What does a minibinder need in order to hold a bacterial BFN domain-containing protein?

Target, a BFN domain-containing protein from Bacteria: MRQTAIRSRINLSGVPMQEEIIEVKIQKLIGLSPNGAAVFLQCPEKTFVIFIGSYEGEALARALQAEETPRPLTHDLIRSILIGFNLEIRQLVISQIIDGAFCATLILKRCDSESDELDNEVRIDTRPSDAFVLSARLDFPIHVTREVLDNVEDLTNIADSHIQLPDPPDFPGLGTDSSDESAPG

Binder, the starting minibinder: MEGMTRKELKEYYKERVEEILEEFEKTGDYDKAKEELREVYEEAKENGIDDSQFFVVIEAAAEIIEEGAR

A model of the two together, with the target as the first chain:
Amino acid sequence: MRQTAIRSRINLSGVPMQEEIIEVKIQKLIGLSPNGAAVFLQCPEKTFVIFIGSYEGEALARALQAEETPRPLTHDLIRSILIGFNLEIRQLVISQIIDGAFCATLILKRCDSESDELDNEVRIDTRPSDAFVLSARLDFPIHVTREVLDNVEDLTNIADSHIQLPDPPDFPGLGTDSSDESAPG
Amino acid sequence: MEGMTRKELKEYYKERVEEILEEFEKTGDYDKAKEELREVYEEAKENGIDDSQFFVVIEAAAEIIEEGAR
Repeated sequence: MRQTAIRSRINLSGVPMQEEIIEVKIQKLIGLSPNGAAVFLQCPEKTFVIFIGSYEGEALARALQAEETPRPLTHDLIRSILIGFNLEIRQLVISQIIDGAFCATLILKRCDSESDELDNEVRIDTRPSDAFVLSARLDFPIHVTREVLDNVEDLTNIADSHIQLPDPPDFPGLGTDSSDESAPG
Repeated sequence: MEGMTRKELKEYYKERVEEILEEFEKTGDYDKAKEELREVYEEAKENGIDDSQFFVVIEAAAEIIEEGAR
């Protein structure tokens, strides 16, 4: 039976407006291997890591390296859909860790509303890996809640111990596009 | 590691991971670094650490070592 009482509208899962959120930046991405990739996220207090799948890691690596020439079809379509509904992505919030998995919410706002009340926000549950790719392509900030930040291990010393790479003969040998050509984009 | 709080045990093992990485940066000894990481993992489990967010420390270190060995 069709469940007309189930709102198929975009999920309003809650990061309370009053909860502290802290902006983080993707510092680096390493370990592009069949087993996945490590995304290092940094703020002034600490650096921590989120592991993502290998396909998602490849997508993120391509997005980070192609920021001057974004992949036009995928994010152009997403942007066109958002414009059609008068929405813009304001931020990603990584709000909880449940069973070892990070829960993330894209927060969108209606462009045609002058109110800044919570009811004007559209909240979409997402995997962090998908939202990282979108953030790299569409350039919106990533935040974490204080609760998440307090429950991740600080890897600042571990992340920084990798800083002293010498100048290799072929310096841009990082994971450029298409090591396995599995995803056009 | 009798007498240590859980928080103190995590910091102890995290410091050992940092030392393993420092040694790896100096020596390039991949096999030693991986074996020592395995030892830290097993000791942490035996000492009652079952927090999945802590073991991410060891996984991140392993990826750094793998990247450095390429």

All the structures here, and all the judgements about binding, are computed predictions; none has been measured.

The first mutant carries Glu25Ala and Glu63Met. In the starting design, Glu25 on the binder's first helix lies against the target's Ser161 and hydrogen-bonds to the backbone of His162, while Glu63 on the third helix rests on the target's Phe51. Say what the two mutations do to the interaction with the target.

They are predicted to tighten it, and both are kept. Met63 now touches the target's Gly31, Ala37, Ala38 and Phe51, and Ala25 meets Ile163. A likely reason is that methionine suits this greasy strand surface better than a charged glutamate, though the pair doesn't show which mutation matters more.

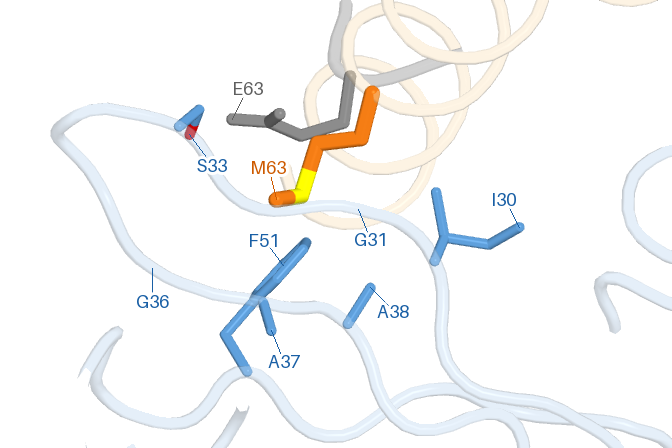
Close-up of Glu63Met, with the old side chain in gray, the new one in orange and target residues including Phe51, Ala37 and Ala38 in blue. Throughout, dashed lines are the polar contacts of just the one model drawn; some don't hold up in repeat predictions, and the text doesn't count them.

The next mutant has one mutation, Val56Ile. Val56, on the third helix, sits against the target's Val49 and Phe51, two strand residues. If you can, please tell me: with the Val56Ile variant, does the binder become less sticky toward the target?

Yes, it is predicted to be less sticky, so Val56 stays. Ile56 reaches the same two residues and no others, while Met63 loses its touch on Ala38. The larger side chain may be crowding a spot with little room to spare.

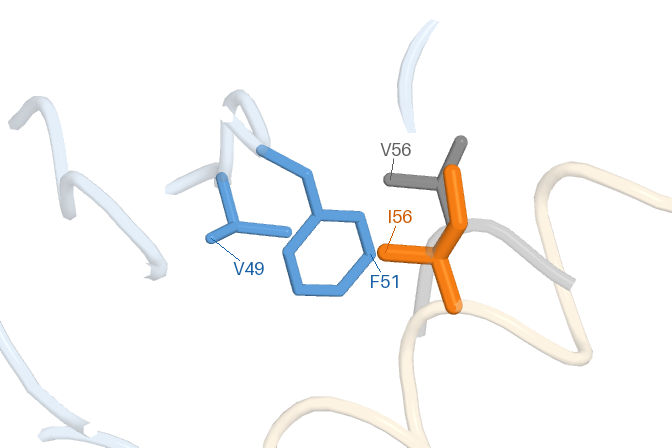
Close-up of Val56Ile beside the target's Val49 and Phe51.

Now consider Ala69Leu, near the end of the third helix, where Ala69 has no lasting contact with the target. I'm curious, and would appreciate your insight, about whether Ala69Leu leaves the target bound more firmly than the best design so far does.

No, the prediction is about as firm, and the mutation is not carried forward. Leu69 finds no stable partner on the target either, so its extra greasy surface probably has nothing to work on.

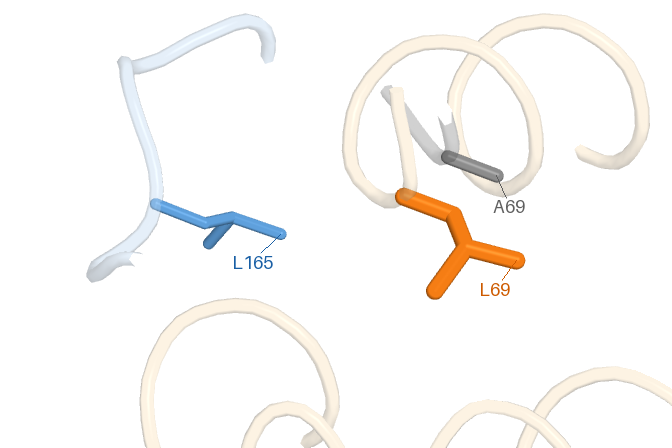
Close-up of Ala69Leu, with the target's Leu165.

Thr27Ile swaps a polar side chain for a greasy one on the first helix, at a position that doesn't steadily touch the target. Say what Thr27Ile does to the interaction.

Nothing notable; the interaction is predicted to hold, and Thr27 stays. Ile27 makes no steady contact either, which fits a position outside the working interface.

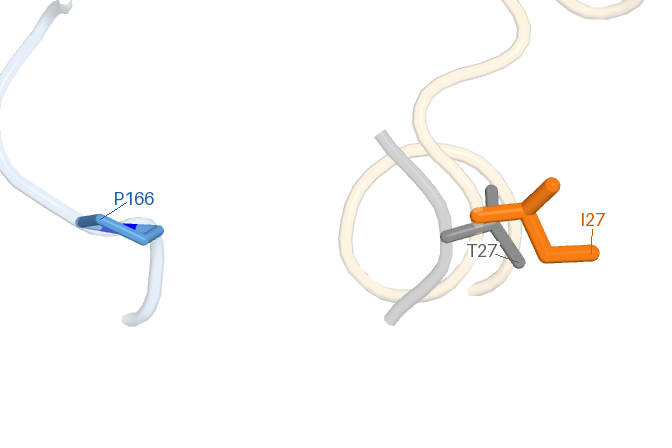
Close-up of Thr27Ile, with the target's Pro166.

The next mutant pairs Glu59Arg with Glu67Ala, both on the third helix. Glu59 lies against the target's Phe51; Glu67 touches Ile30 and hydrogen-bonds to the backbone of Gly31. With this variant, does the binder become less sticky toward the target?

No, it is predicted to become stickier, and both mutations are kept. Arg59 still lies on Phe51, while Ala67 has only faint contact with Ile30, Gly31 and His162. A hydrogen bond has gone, so the contacts alone don't explain the gain, and the two mutations can't be separated.

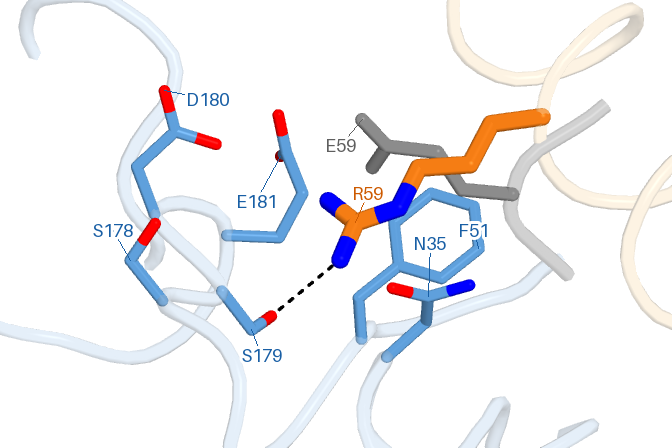
Close-up of Glu59Arg, with target residues including Asn35, Phe51 and Asp180.

Position 56 returns with Val56Ala. In the best design so far, Val56 rests on the target's Phe51. Does the smaller side chain leave the target bound more firmly than before?

Yes, more firmly, by prediction, and Ala56 is carried forward. It still rests on Phe51, although Glu18 elsewhere loses its contact with Ile158. Since isoleucine does worse here and alanine better, a small side chain probably fits this spot best.

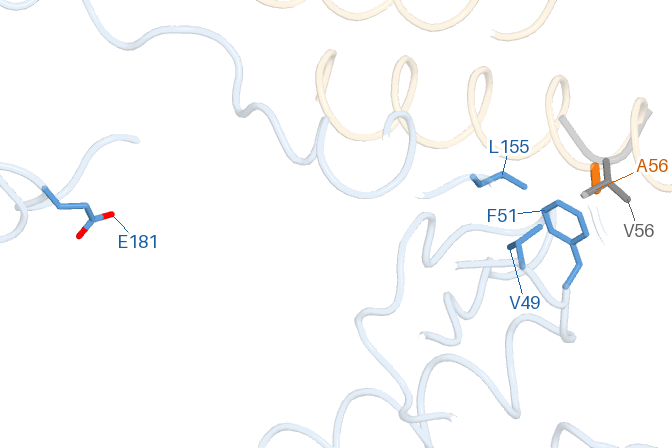
Close-up of Val56Ala, with the target's Val49, Phe51, Leu155 and Glu181.

Glu15Arg on the first helix and Arg70Gln at the binder's tail end come together in the next mutant. Neither original residue keeps a steady hold on the target. Say what the pair does to the interaction.

Nothing notable is predicted, and neither mutation is kept. Arg15 and Gln70 also lack steady target contacts. Small changes elsewhere, such as Glu18 regaining Ile158, don't add up to a visible benefit.

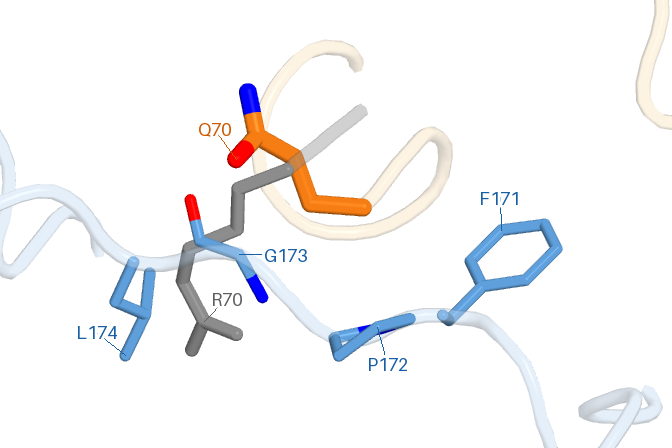
Close-up of Arg70Gln, with the target's Phe171, Pro172, Gly173 and Leu174.

Ala60Asp and Ala69Arg are both on the third helix. Ala60 sits against the target's Phe40, on a strand; Ala69 has no settled contact. If you can, please tell me: is this mutant less sticky toward the target?

Yes, far less sticky, by prediction, and both alanines stay. The modelled complex is too uncertain for its new contacts to be read. A charged aspartate facing greasy Phe40 is a plausible culprit, but Ala69Arg came with it and can't be cleared.

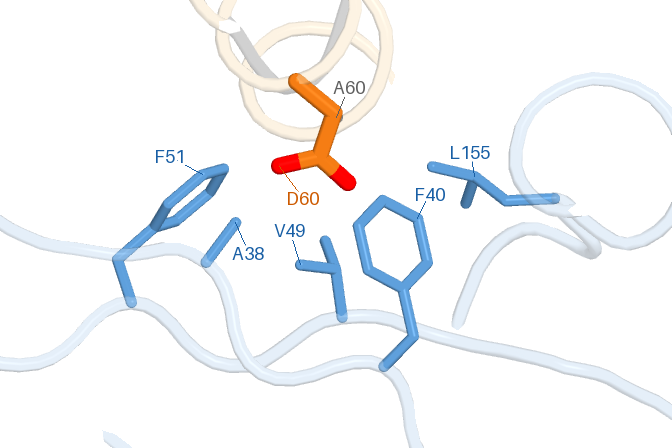
Close-up of Ala60Asp, the mutant laid onto the earlier design's pose, with target residues including Phe40, Val49 and Phe51.

The next mutant joins Lys10Tyr on the first helix to Gly68Leu on the third. Lys10 forms a salt bridge with the target's Glu153, and Gly68 lightly meets Leu165. Does this pair bind the target more firmly than the best design so far?

No, it is predicted to be much less firm, and both mutations are dropped. Tyr10 does lie on Glu153 and hydrogen-bonds to it, and Leu68 rests on Ile163. Tyrosine lacks lysine's positive charge, so a lost charge attraction may contribute, but Gly68Leu could also share the blame.

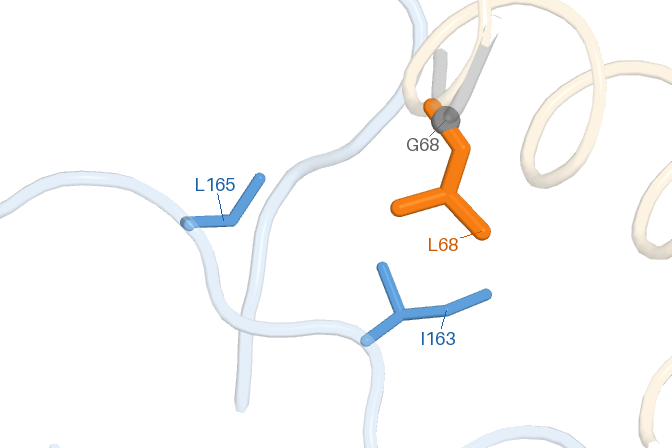
Close-up of Gly68Leu, with the target's Ile163 and Leu165.

Ala25Tyr and Ile64Tyr place two large aromatic rings on the binder. Ala25 touches the target's Ile163; Ile64, on the third helix, sits against Ile30 and Ile158. Say what these mutations do to the interaction.

They are predicted to loosen it, so Ala25 and Ile64 remain. Tyr25 touches Ser161, His162 and Leu165, and Tyr64 reaches Ile30, Phe40, Ile158 and Ala159 with a hydrogen bond to Lys28. More contacts accompany a worse result, so the contact list doesn't explain it.

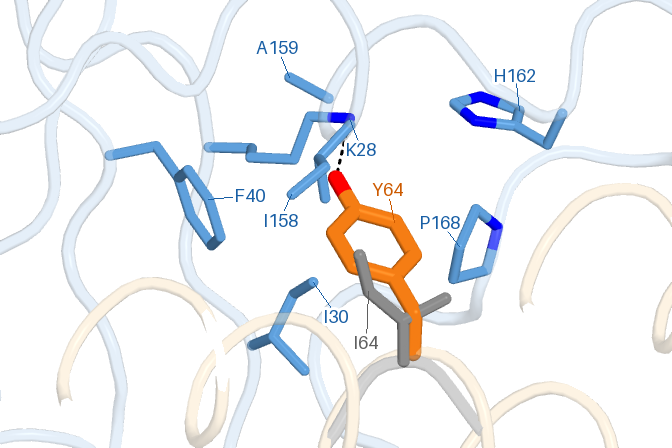
Close-up of Ile64Tyr, the old binder laid onto the new pose, with target residues including Lys28, Ile30, Phe40 and Ile158.

Val17Ala trims a greasy side chain on the first helix that rests on the target's Ile158. Does the binder become less sticky toward the target?

No, it is predicted to be equally sticky, and Val17 stays. Ala17 loses the steady contact, but the binder shifts: Glu18 meets Ile158, while Leu21 and Ile64 meet Ile163. These new contacts may make up for the loss.

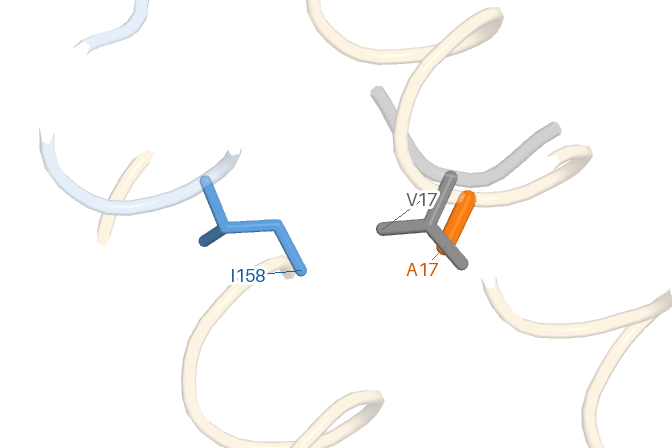
Close-up of Val17Ala, with the target's Ile158.

Three mutations come together next: Ala25Pro, Val57Ser and Ala60Thr. Ala25 touches the target's Ile163, Val57 on the third helix sits on Glu153 and Leu155, and Ala60 sits on Phe40. Is the target held more firmly than by the best design so far?

No, far less firmly, by prediction, and none is kept. Pro25 and Ser57 make only weak contacts, Thr60 touches Phe40 and Leu155, and the binder moves, costing Lys10 and Lys14 their salt bridges with Glu153. Proline tends to disrupt helices, which may contribute, but the three effects can't be untangled.

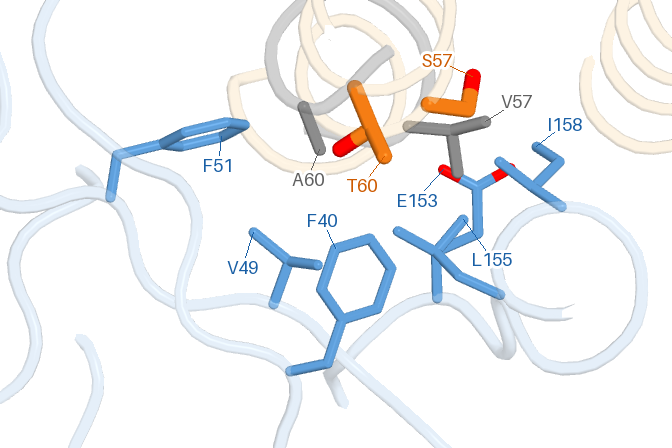
Close-up of Ala60Thr and Val57Ser, with target residues including Phe40, Glu153 and Leu155.

The next mutant combines Lys32Arg on the second helix with Phe54Met and Gly68Ala on the third. Lys32 has no steady target contact, Phe54 grazes the target's Glu153, and Gly68 grazes Leu165. Say what the trio does to the interaction.

It is predicted to tighten it, and all three mutations are carried forward. Arg32 and Met54 have no steady target contact, while Ala68 lightly meets Ile163, Gln164, Leu165 and Pro166. Leu21 and Ile64 also gain Ile163. Which mutation brings the gain is unknown.

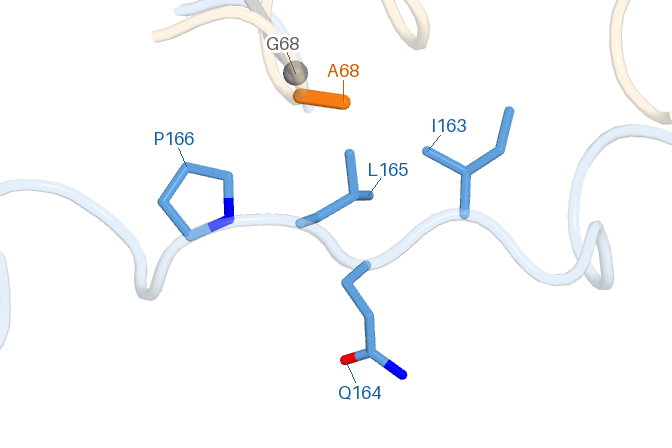
Close-up of Gly68Ala, with the target's Ile163, Gln164, Leu165 and Pro166.

Lys14Tyr is tried alone. Lys14, on the first helix, forms a salt bridge with the target's Glu153 and hydrogen-bonds to the backbone of Asp154. With this variant, is the binder less sticky toward the target?

Yes, much less sticky, by prediction, and Lys14 stays. Tyr14 still rests on Glu153 and hydrogen-bonds to it, but the salt bridge and the bond to Asp154 are gone. The likely loss is lysine's positive charge beside an acidic loop.

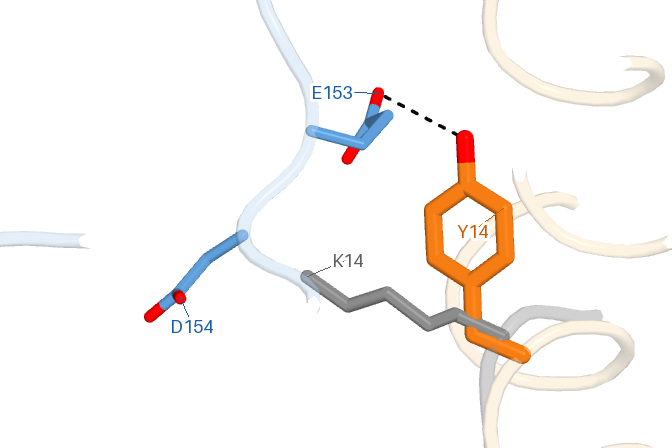
Close-up of Lys14Tyr, with the target's Glu153 and Asp154.

Lys14 is also changed in the next mutant, Lys14Glu with Ala68Ser. Lys14 has the same two bonds as before, and Ala68 lightly touches the target's Ile163, Gln164, Leu165 and Pro166. Does this pair leave the target bound more firmly?

No, far less firmly, by prediction, and both mutations are rejected. Glu14 sets a negative charge near Glu153, where repulsion probably replaces attraction. Ser68 keeps faint contact with Ile163 and Leu165; its own effect isn't isolated.

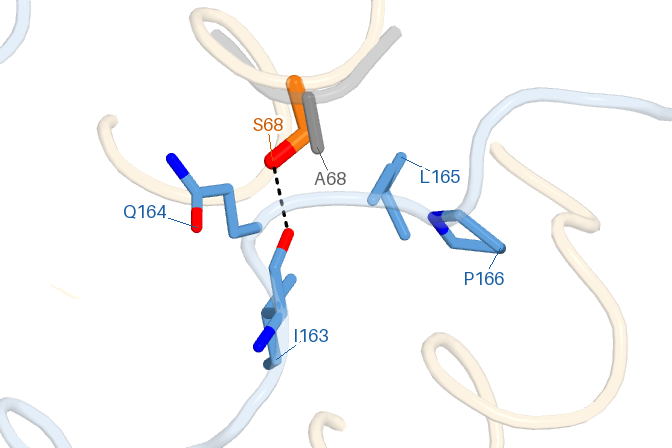
Close-up of Ala68Ser, with the target's Ile163, Gln164, Leu165 and Pro166.

Glu18Lys and Ala25Val both change the first helix. Glu18 hydrogen-bonds to the target's Asn157 and lies against Asn157 and Ile158; Ala25 brushes His162 and Ile163. Say what the pair does to the interaction.

It is predicted to loosen it, so Glu18 and Ala25 stay. Lys18 keeps Asn157 but loses the hydrogen bond and Ile158. Val25 sits more fully on Ile163, while Leu21 loses that residue. The missing hydrogen bond may matter, though the mutations were not tested apart.

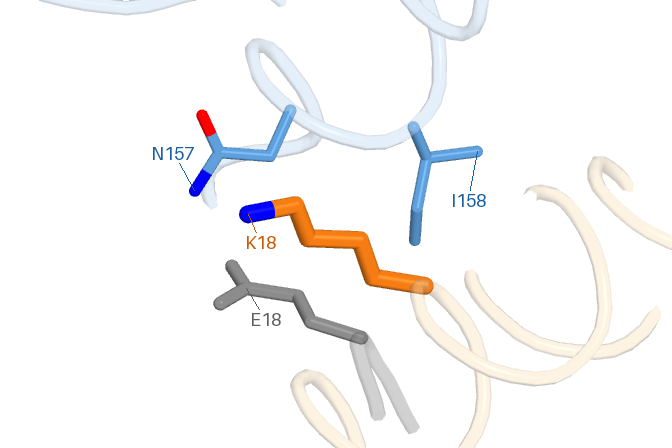
Close-up of Glu18Lys, with the target's Asn157 and Ile158.

Leu21Pro and Phe24Leu also fall on the first helix. Leu21 rests on the target's Ile158 and Ile163, and Phe24 on Ile163. If you can, please tell me: does this mutant become less sticky toward the target?

Yes, it is predicted to be less sticky, and neither mutation is kept. Pro21 touches only Ser161, Leu24 has no steady contact, and the binder shifts. Both the lost greasy contacts and proline's poor fit in a helix may contribute.

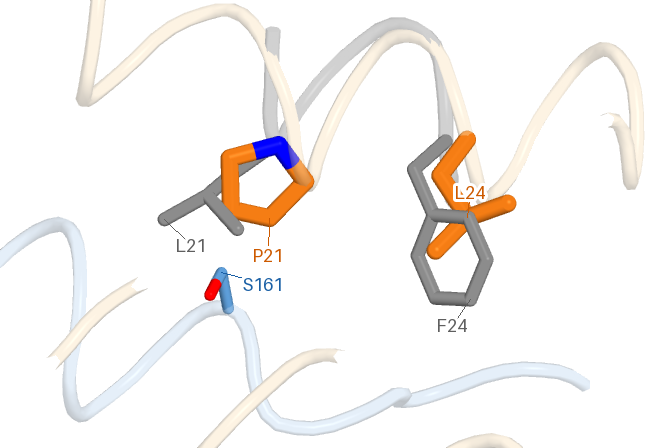
Close-up of Leu21Pro and Phe24Leu, the old binder laid onto the new pose, with the target's Ser161.

Ala67Ile enlarges a third-helix residue that only skims the target's Ile30, Leu165 and Pro166. Does it leave the target bound more firmly than the best design so far?

No, just as firmly, by prediction, and Ala67 stays. Ile67 makes fuller contact with Ile30, Leu32, Leu165 and Pro166, yet the contacts don't show why this brings no gain.

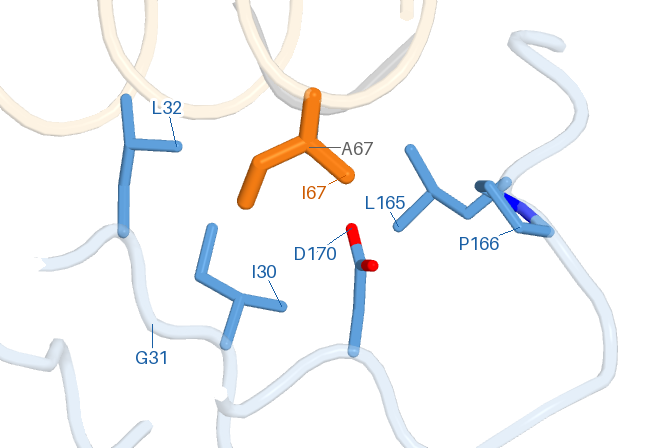
Close-up of Ala67Ile, with target residues including Ile30, Leu32, Leu165 and Pro166.

The best design overall is therefore the mutant that added Lys32Arg, Phe54Met and Gly68Ala to Glu25Ala, Glu63Met, Glu59Arg, Glu67Ala and Val56Ala. It is predicted to bind far better than the starting design.

Final design: MEGMTRKELKEYYKERVEEILEEFAKTGDYDRAKEELREVYEEAKENGIDDSQMFAVIRAAAMIIEAAAR

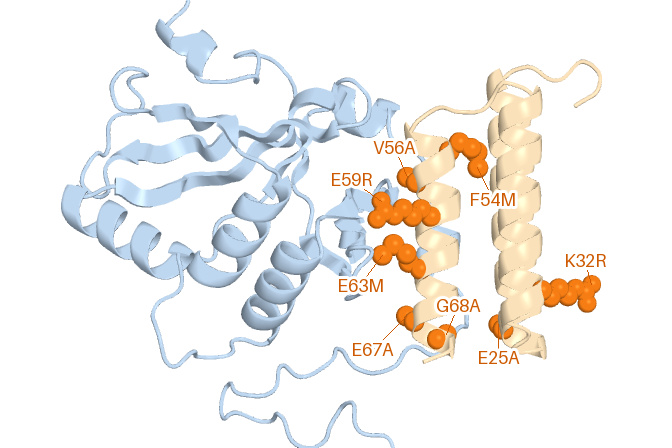
The whole final complex, with the target in pale blue, the binder in pale orange and the side chains that differ from the start as orange spheres.

So what does this target want from a binder? The predictions favor lysine at positions 10 and 14, facing the target's acidic Glu153. The case is strongest at 14, where tyrosine alone does far worse; the evidence at 10 comes from a combined mutant. They also favor Glu18 near Asn157, and greasy Leu21, Phe24 and Ile64 around Ile158 and Ile163, though the replacements there were tested only in combinations.

On the third helix, the predictions favor a small residue at 56, against Phe51, where alanine beats valine and valine beats isoleucine. Val57 suits Glu153 and Leu155, and Ala60 suits Phe40, again judged from combinations. Met63 and Arg59 belong to improved designs, but each arrived with a partner.

What is best avoided is losing positive charge at 14, adding bulk at 56 and, more tentatively, placing proline within the first helix or a charge against Phe40. Extra contacts are no guarantee: the larger residues at 25, 64 and 67 gain them without any predicted benefit.